# Reading an antibody interface with a T9SS sorting domain protein

The target, a T9SS type A sorting domain-containing protein from an Ignavibacteriales bacterium, or possibly one domain of it: MGAFVAKLVPTGTNVNDDYIPGEYALSQNYPNPFNPVTVINFQTGVSSHVTLKLFDVLGNEVATIVNGEKSSGRYEVQFDATGLSSGVYFYRLQAGKYIETKKMMVVK

The starting antibody Fv: VH: EVKLHQSGAELVNPGASVKISCKAPGYDINSFYIEWVKQRPGHGLEWIGEIDPFLGTANYNEKFKDKATFTADTSSNTAYMQLSSLTSDDSAVYYCAKIPPLYWGQGTTVTVSS VL: DIELTQSPSSMYASLGERVTITCKASQDIKNNLNWFQQKPGKSPKTLIYHATNLMDGVPSRFSGSGSGQDYSLIISSLEFEDMGIYYCLQYDEDPETFGGGTKLELK

Folding the sequences together gives this model.
């Protein structure tokens, strides 16, 4: 797990999100920019195999944050970018045909 | 709400090629698959395939793998489908769509002159 | 390829009537099914995604149900603007495939 830490923490309802139960969603990481730790929230609509992966600006996969079977629900993961250079990265949630990609910025 | 905007109608000769564009104003095409669908009058709908614009990878229906080529230009936020070696069977309305969830473009009519 | 069989192929219905359109898949598609409407000369409009979820801006008289191989689109009280052709689409396996359509006409 070197520079990457994936931590799944059960969380309650986020009071400010426009979350629709039974749907997939990917939140913007917070803090952003960050050094070296940020939090990513996502939701799974149905039980499925889910990945959350990090890519550099060239499209190379640089980390896998989540990879496994997830029941429907809300998830919070902590990501530690200690081993990454400062810059822009893309994180992508995928389950079957559902994909969503957002941008994060690492500052060191 | 995503709105997809496609290039205009094409009247082309048999054997030619045509390139249809698909733009998603207000959304980053790197965030979803772009799918391509063919509809002929009286023939229903056929999935041509899809492209992941972020990775630049495409997945084609075997029926169309020698007919259609997908590309994407992320700097212009535009996906493209090129149809080659056109015949009268290629006369149709072609849609781009984003998934998920499924939102449709307005369609591009291609007419291959006989 | 997964076949989708829609029933009926066409129907007439009266304003205010409950309308049910079915889509049967040749195998379990795990609720990976969309319903969409197409009016003459217009692009398709998605009504229901993932079998049961209503798209934003679609009237609540539309609903989707089903699981496994058997899916239904329901219009609880038909309105004039609901005329058109309805299709199901599965995206469980490639190639994605479409039902043959159901033409809904006002009686």
């Amino acid at each position: 797990m070197g520079a990457f830490v994936a931590k799944l923490v059960p969380t309650g309802t986020n009071v400010n999100d426009d979350y629709i139960p039974g749907e997939y969603a990917l939140s913007q990481n917070y803090p952003n920019p960050f050094n070296p730790v940020t939090v990513i929230n996502f939701q799974t609509g149905v039980s499925s195999h889910v990945t959350l992966k990090l890519f550099d600006v060239l499209g190379n996969e640089v980390a896998t944050i989540v990879n496994g079977e997830k029941s429907s629900g809300r998830y919070e993961v902590q990501f530690d970018a200690t081993g990454l250079s400062s810059g822009v990265y893309f994180y992508r949630l995928q389950a079957g045909k559902y994909i969503e990609t957002k941008k994060m910025m690492v500052v060191k | 709400e995503v709105k997809l905007h496609q290039s205009g109608a094409e009247l082309v000769n048999p054997g030619a090629s045509v390139k249809i564009s698909c733009k998603a104003p207000g959304y980053d095409i790197n965030s979803f698959y772009i799918e391509w669908v063919k509809q002929r009058p009286g023939h229903g709908l056929e999935w041509i395939g899809e492209i992941d614009p972020f990775l630049g990878t495409a997945n084609y229906n075997e029926k169309f793998k020698d007919k259609a080529t997908f590309t994407a230009d992320t700097s212009s936020n535009t996906a493209y489908m090129q149809l080659s070696s056109l015949t009268s069977d290629d006369s149709a309305v072609y849609y781009c769509a984003k998934i998920p969830p499924l939102y449709w473009g307005q369609g591009t009519t291609v007419t291959v002159s006989s | 390829d997964i076949e989708l069989t829609q029933s009926p192929s066409s129907m007439y219905a009266s304003l205010g009537e409950r309308v049910t359109i079915t889509c049967k898949a040749s195998q379990d598609i795990k609720n990976n099914l969309n319903w969409f409407q197409q009016k003459p000369g217009k692009s398709p409009k998605t009504l229901i995604y993932h079998a049961t979820n209503l798209m934003d801006g679609v009237p609540s008289r539309f609903s989707g149900s089903g699981s496994g191989q058997d899916y239904s689109l329901i219009i609880s009280s038909l309105e004039f603007e609901d005329m058109g052709i309805y299709y199901c689409l599965q995206y469980d396996e490639d190639p994605e495939t479409f039902g043959g359509g159901t033409k809904l006409e006002l009686k």

The site spans target strands bearing Phe55, Phe90, Arg92, Gln94 and Tyr98 through Thr101, and loops that include Pro21 through Glu23, Val46, Gly59 and Lys97. HC and LC mark the antibody's heavy and light chains, and numbering is sequential along each chain. All structures and binding effects here are computed and would need testing at the bench.

## The heavy chain over the strands

HC P100S replaces a CDR-H3 proline resting on target Tyr98. Is this a gain, a loss or neutral for binding?

Prediction: A gain. Serine keeps the same contact, so the cause is unclear, though it may let the loop relax. This design becomes the current lead.

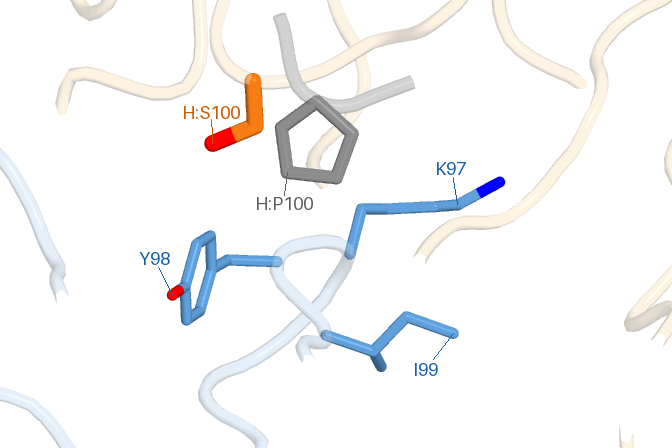
HC P100S beside target Lys97, Tyr98 and Ile99, with the old side chain gray, the new one orange and the target blue. The close-ups each come from a single predicted structure, whose polar contacts are dashed; some don't hold up in repeat predictions, and the text doesn't count them.

HC D52E lengthens a CDR-H2 aspartate that forms a salt bridge with target Arg92. What happens to target engagement?

Prediction: Probably weaker engagement. The bridge survives, but the extra methylene may fit the space less comfortably. Aspartate stays.

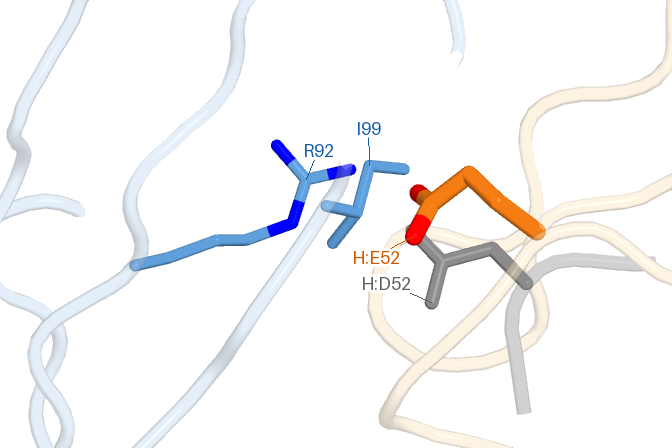
HC D52E beside target Arg92 and Ile99.

HC L55R replaces a CDR-H2 leucine that grazes target Phe55, Gly59 and Arg92. Stronger binder, weaker binder or no change?

Prediction: Weaker binder. Arginine makes the same glancing contacts, and its charge may be unwelcome near target Arg92. Leucine stays.

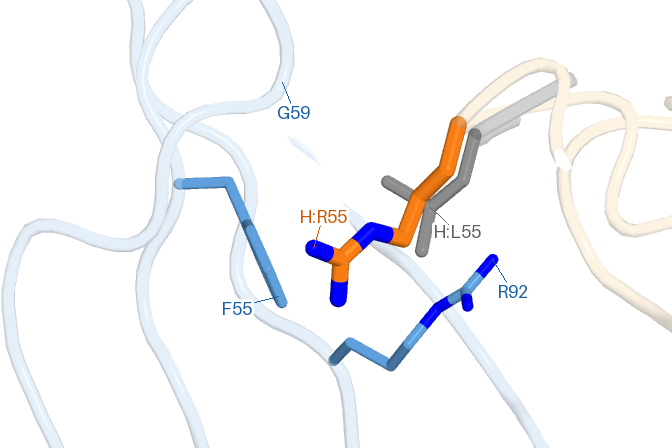
HC L55R near target Phe55, Gly59 and Arg92.

## The light chain at the target's loops

LC N53F replaces a CDR-L2 asparagine hydrogen-bonded to the backbone of target Gly22. Does this design bind worse than the current lead?

Prediction: No, it binds better. The ring lies against target Pro21, Gly22 and Val46, suggesting that covering this nonpolar patch outweighs the hydrogen bond. The current lead now carries HC P100S/LC N53F.

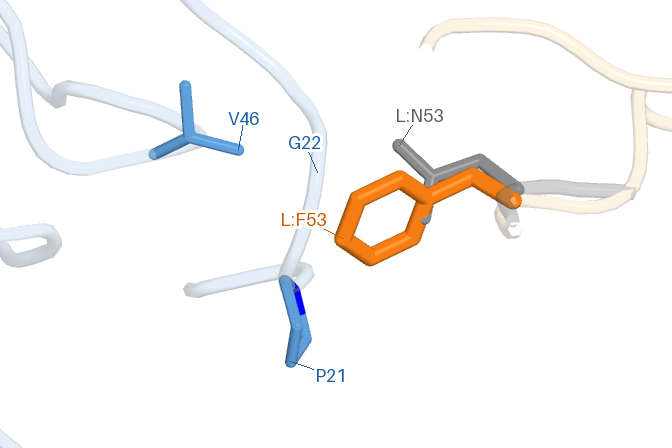
LC N53F with target Pro21, Gly22 and Val46.

LC Y49L changes a framework tyrosine that, in the current lead, rests on target Gly22 and hydrogen-bonds to its backbone. Gain, loss or neutral?

Prediction: A large loss. Leucine finds no lasting contact, and HC Tyr33 comes away from target Lys97. A branched side chain may be a poor substitute for a flat ring here, and tyrosine stays.

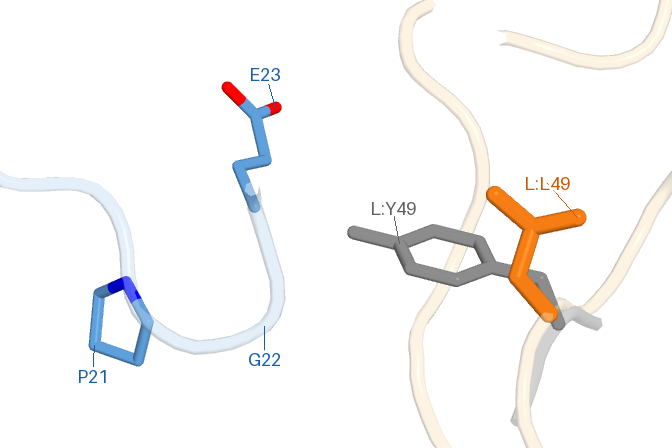
LC Y49L with target Pro21, Gly22 and Glu23.

## Around the rim

HC L55W enlarges the leucine that now sits against target Phe55. How does engagement respond?

Prediction: It probably weakens. Tryptophan reaches target Phe55 and Gly59, while HC Phe54 trades target Phe55 for Thr101. The bulky ring may displace its neighbour, and the edit is dropped.

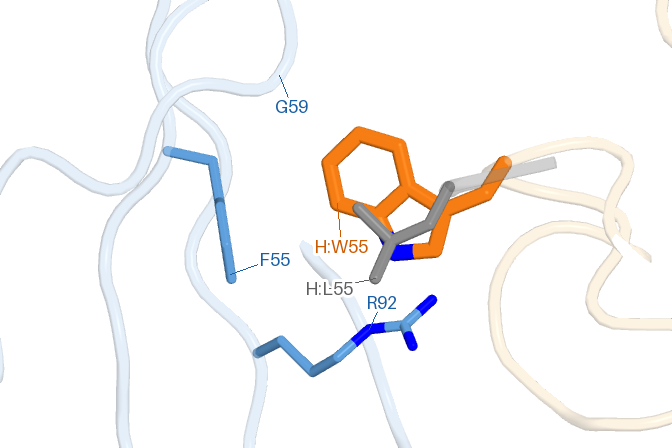
HC L55W near target Phe55, Gly59 and Arg92.

HC N30Q lengthens a CDR-H1 asparagine whose backbone hydrogen-bonds to target Arg92. Is the binder stronger, weaker or unchanged?

Prediction: Essentially unchanged. The bond persists, plausibly because it does not involve the side chain. HC Ser100 also meets target Lys97, but the edit is not carried forward.

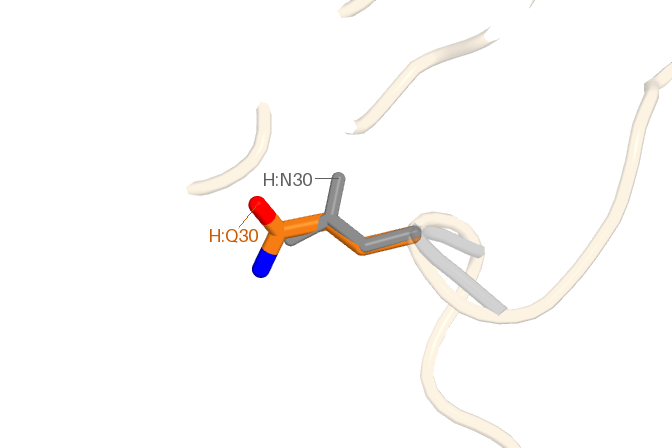
HC N30Q, with no target residue near enough to draw.

LC Y49H puts histidine in place of the tyrosine lying on target Gly22 and bonding to its backbone. Is binding worse than in the current lead?

Prediction: No, it is about equivalent. Histidine keeps the packing without the hydrogen bond. Set beside leucine, this suggests that a flat ring is what counts. The current lead keeps tyrosine.

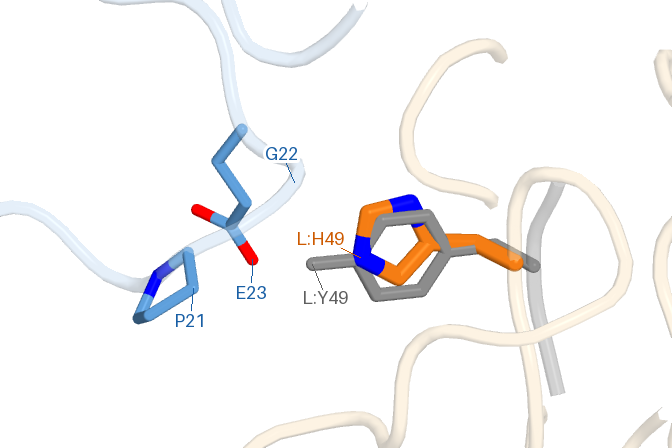
LC Y49H with target Pro21, Gly22 and Glu23.

## Around target Lys97 and Arg92

HC E50P replaces a CDR-H2 glutamate that lies along target Lys97 and pairs with its charge. Gain, loss or neutral?

Prediction: A loss. Proline has no stable contact with the target, which probably outweighs a new backbone hydrogen bond between HC Ser31 and target Thr101. It may also strain its own backbone. Glutamate stays.

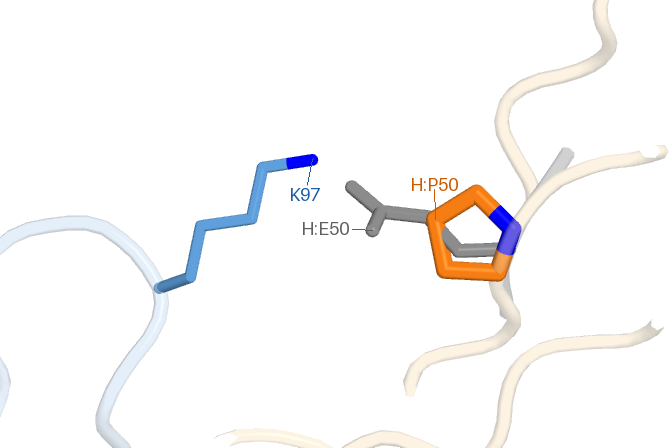
HC E50P beside target Lys97.

LC E96F replaces a CDR-L3 glutamate that also forms a salt bridge with target Lys97. What follows for engagement?

Prediction: Probably weaker engagement. Phenylalanine leans on the lysine, and HC Glu50 loses its packing there. Nonpolar contact apparently cannot repay the lost charge pairing, so the current lead stands.

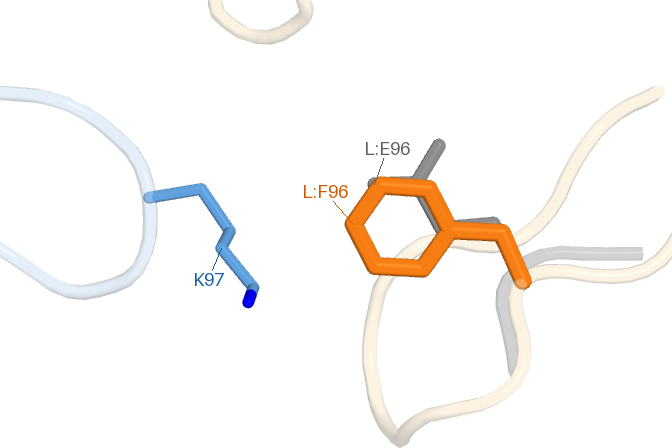
LC E96F beside target Lys97.

HC D52Y swaps the aspartate paired with target Arg92 for tyrosine. Stronger, weaker or no change?

Prediction: A much weaker binder. Tyrosine touches target Arg92 and Ile99 and hydrogen-bonds to Thr101, while LC Tyr49 gains target Glu23. But the salt bridge is gone, HC Tyr33 loses target Gln94 and Lys97, and HC Phe54 loses target Arg92. The large ring seems to unsettle its neighbours, and aspartate stays.

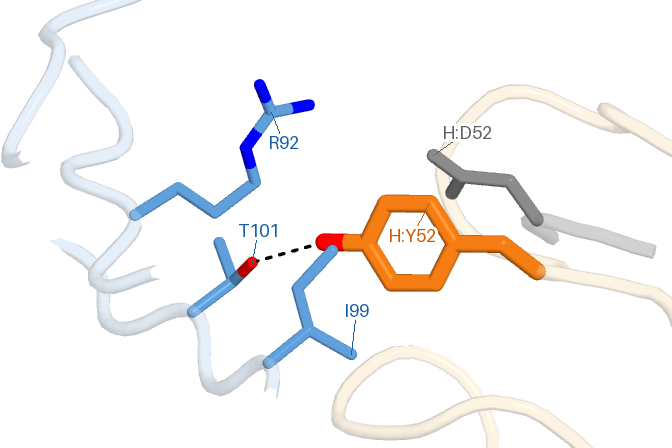
HC D52Y among target Arg92, Ile99 and Thr101.

HC I99F replaces a CDR-H3 isoleucine nestled against target Lys97. Does this design bind worse than the current lead?

Prediction: Yes, it binds worse. Phenylalanine touches the same lysine, so the contacts offer no explanation. Isoleucine is retained.

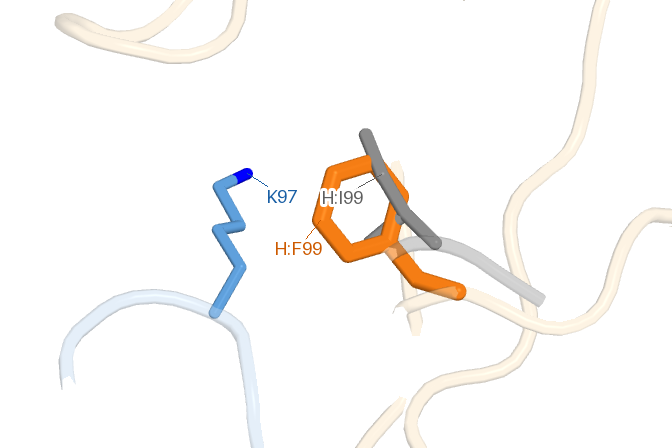
HC I99F beside target Lys97.

## Across the strands and neighbouring loops

HC F54I replaces a CDR-H2 ring seated among target Phe55, Gly59, Phe90 and Arg92. Gain, loss or neutral?

Prediction: A large loss. Isoleucine keeps only target Phe90 from that group and adds Thr101. Hydrophobicity alone seems insufficient where a broad ring can span the patch. Phenylalanine stays.

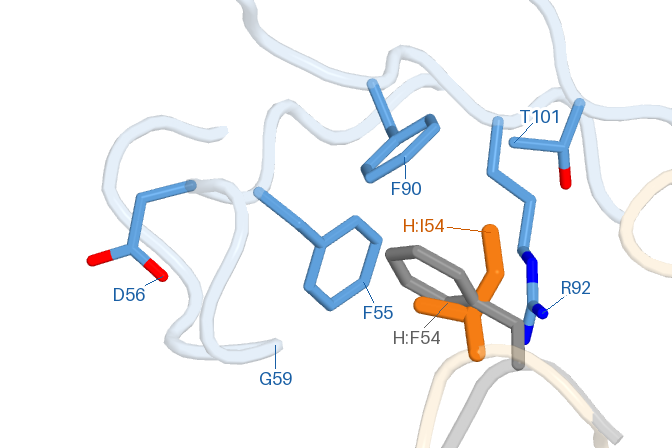
HC F54I among target Phe55, Gly59, Phe90, Arg92 and Thr101.

HC Y33D changes a CDR-H1 tyrosine that hydrogen-bonds to target Gln94 and lies against Lys97 and Ile99. What happens to engagement?

Prediction: Probably far weaker engagement. Aspartate only brushes target Arg92 and Ile99, and HC Glu50 loses its packing against target Lys97. HC Ser31 and Phe54 gain contacts with target Thr101, but these apparently cannot replace tyrosine's reach. The edit is dropped.

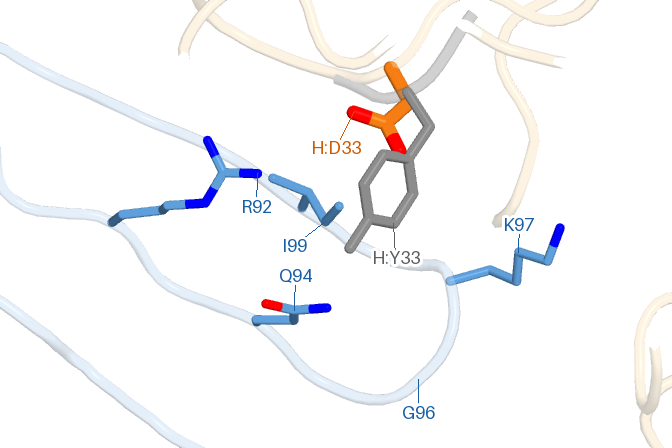
HC Y33D near target Arg92, Gln94, Lys97 and Ile99.

LC F53R replaces the ring covering target Pro21, Gly22 and Val46. Stronger binder, weaker binder or no change?

Prediction: Weaker binder. Arginine rests on target Gly22 and hydrogen-bonds to the backbones of Gly22 and Gly45, while LC Tyr49 trades packing on target Gly22 for a bond to Glu23. Uncovering the nonpolar patch probably costs more than these bonds return. Phenylalanine stays.

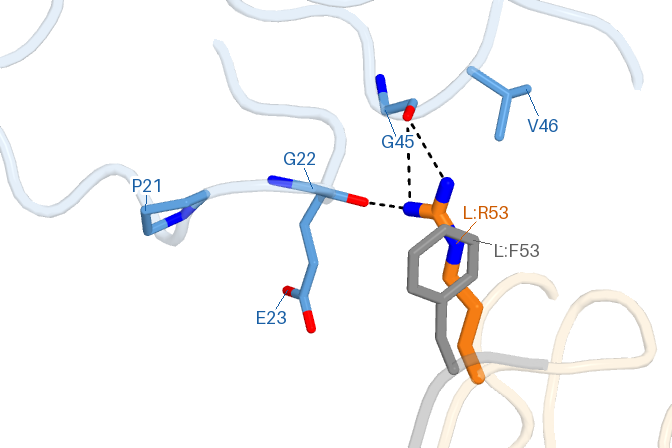
LC F53R with target Pro21, Gly22, Glu23, Gly45 and Val46.

HC E50Y replaces the glutamate that both packs and pairs with target Lys97. Is binding worse than in the current lead?

Prediction: No, it is about the same. Tyrosine loses the salt bridge but, unlike proline, stays against the lysine, suggesting that packing can stand in for charge here. The current lead keeps glutamate.

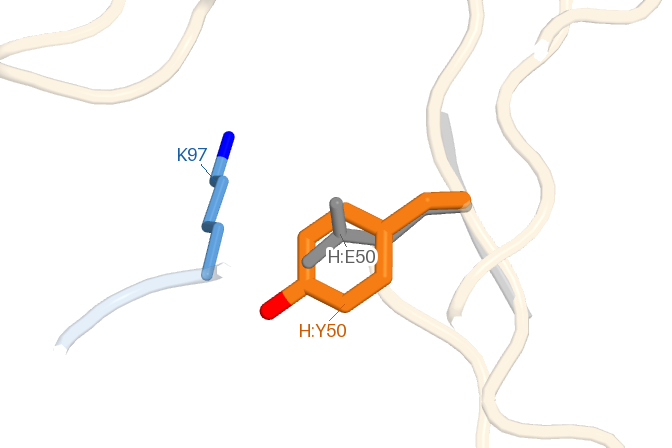
HC E50Y beside target Lys97.

HC Y33R puts arginine where tyrosine meets target Gln94, Lys97 and Ile99. Gain, loss or neutral?

Prediction: A loss. Arginine holds only target Ile99. As with aspartate, HC Glu50 loses packing on target Lys97, while HC Ser31 and Phe54 gain contacts with target Thr101. Length seems no substitute for a ring and hydroxyl, and tyrosine stays.

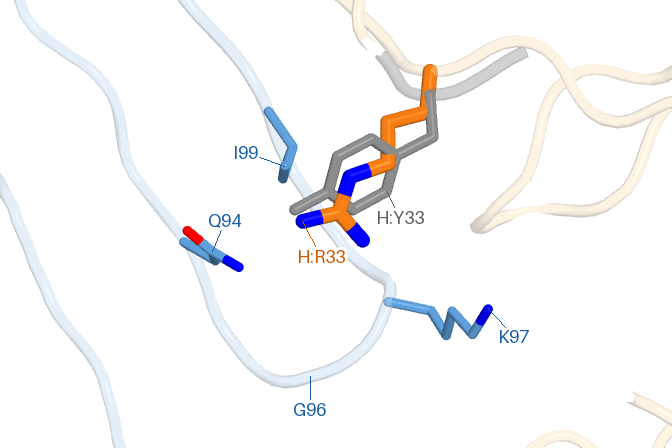
HC Y33R near target Gln94, Gly96, Lys97 and Ile99.

LC F53H puts a smaller, polar ring where phenylalanine meets target Pro21, Gly22 and Val46. How does engagement respond?

Prediction: It probably weakens. Histidine keeps target Gly22 and Val46 but misses Pro21, and HC Ser31 gains a backbone hydrogen bond with target Glu100. Poorer nonpolar coverage is again the likely cause, and the edit is dropped.

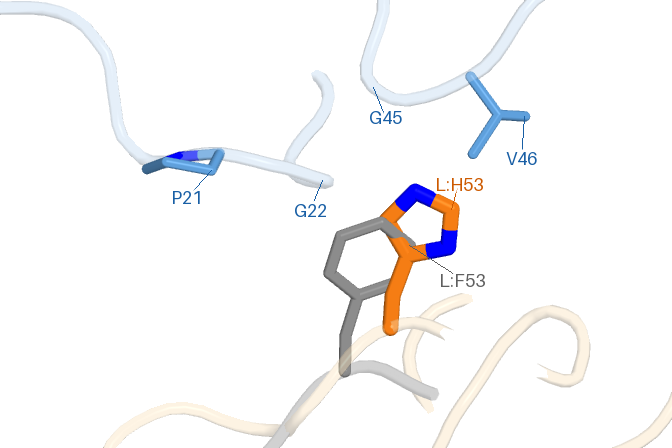
LC F53H with target Pro21, Gly22, Gly45 and Val46.

## The whole interface

The best design overall is HC P100S/LC N53F, predicted to bind far better than the start, with a confidently modelled interface.

Its sequence: VH: EVKLHQSGAELVNPGASVKISCKAPGYDINSFYIEWVKQRPGHGLEWIGEIDPFLGTANYNEKFKDKATFTADTSSNTAYMQLSSLTSDDSAVYYCAKISPLYWGQGTTVTVSS VL: DIELTQSPSSMYASLGERVTITCKASQDIKNNLNWFQQKPGKSPKTLIYHATFLMDGVPSRFSGSGSGQDYSLIISSLEFEDMGIYYCLQYDEDPETFGGGTKLELK

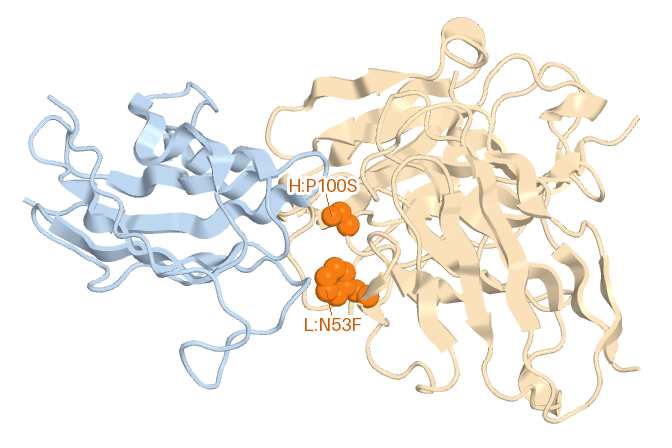
The final complex, with the target pale blue, the antibody pale orange and the side chains from HC P100S/LC N53F as orange spheres.

What does this target want from a binder? The predictions favor flat rings at key positions: HC Phe54 across target Phe55, Phe90 and Arg92, HC Tyr33 reaching target Gln94, tyrosine or histidine at LC 49 against target Gly22, and LC Phe53 covering target Pro21 and Val46.

They also favor well-placed acids, with the short HC Asp52 facing target Arg92 and LC Glu96 facing target Lys97, alongside the untested LC Asp94. At HC 50, either glutamate or tyrosine can keep contact with that lysine. Serine is preferred to proline at HC 100, and HC 30, which bonds through its backbone, tolerates glutamine.

The predictions argue against extra bulk at HC 52, 55 and 99, proline at HC 50, and trading the key rings for aliphatic or charged side chains. New contacts are expected to help little when they come at the expense of well-fitted existing ones.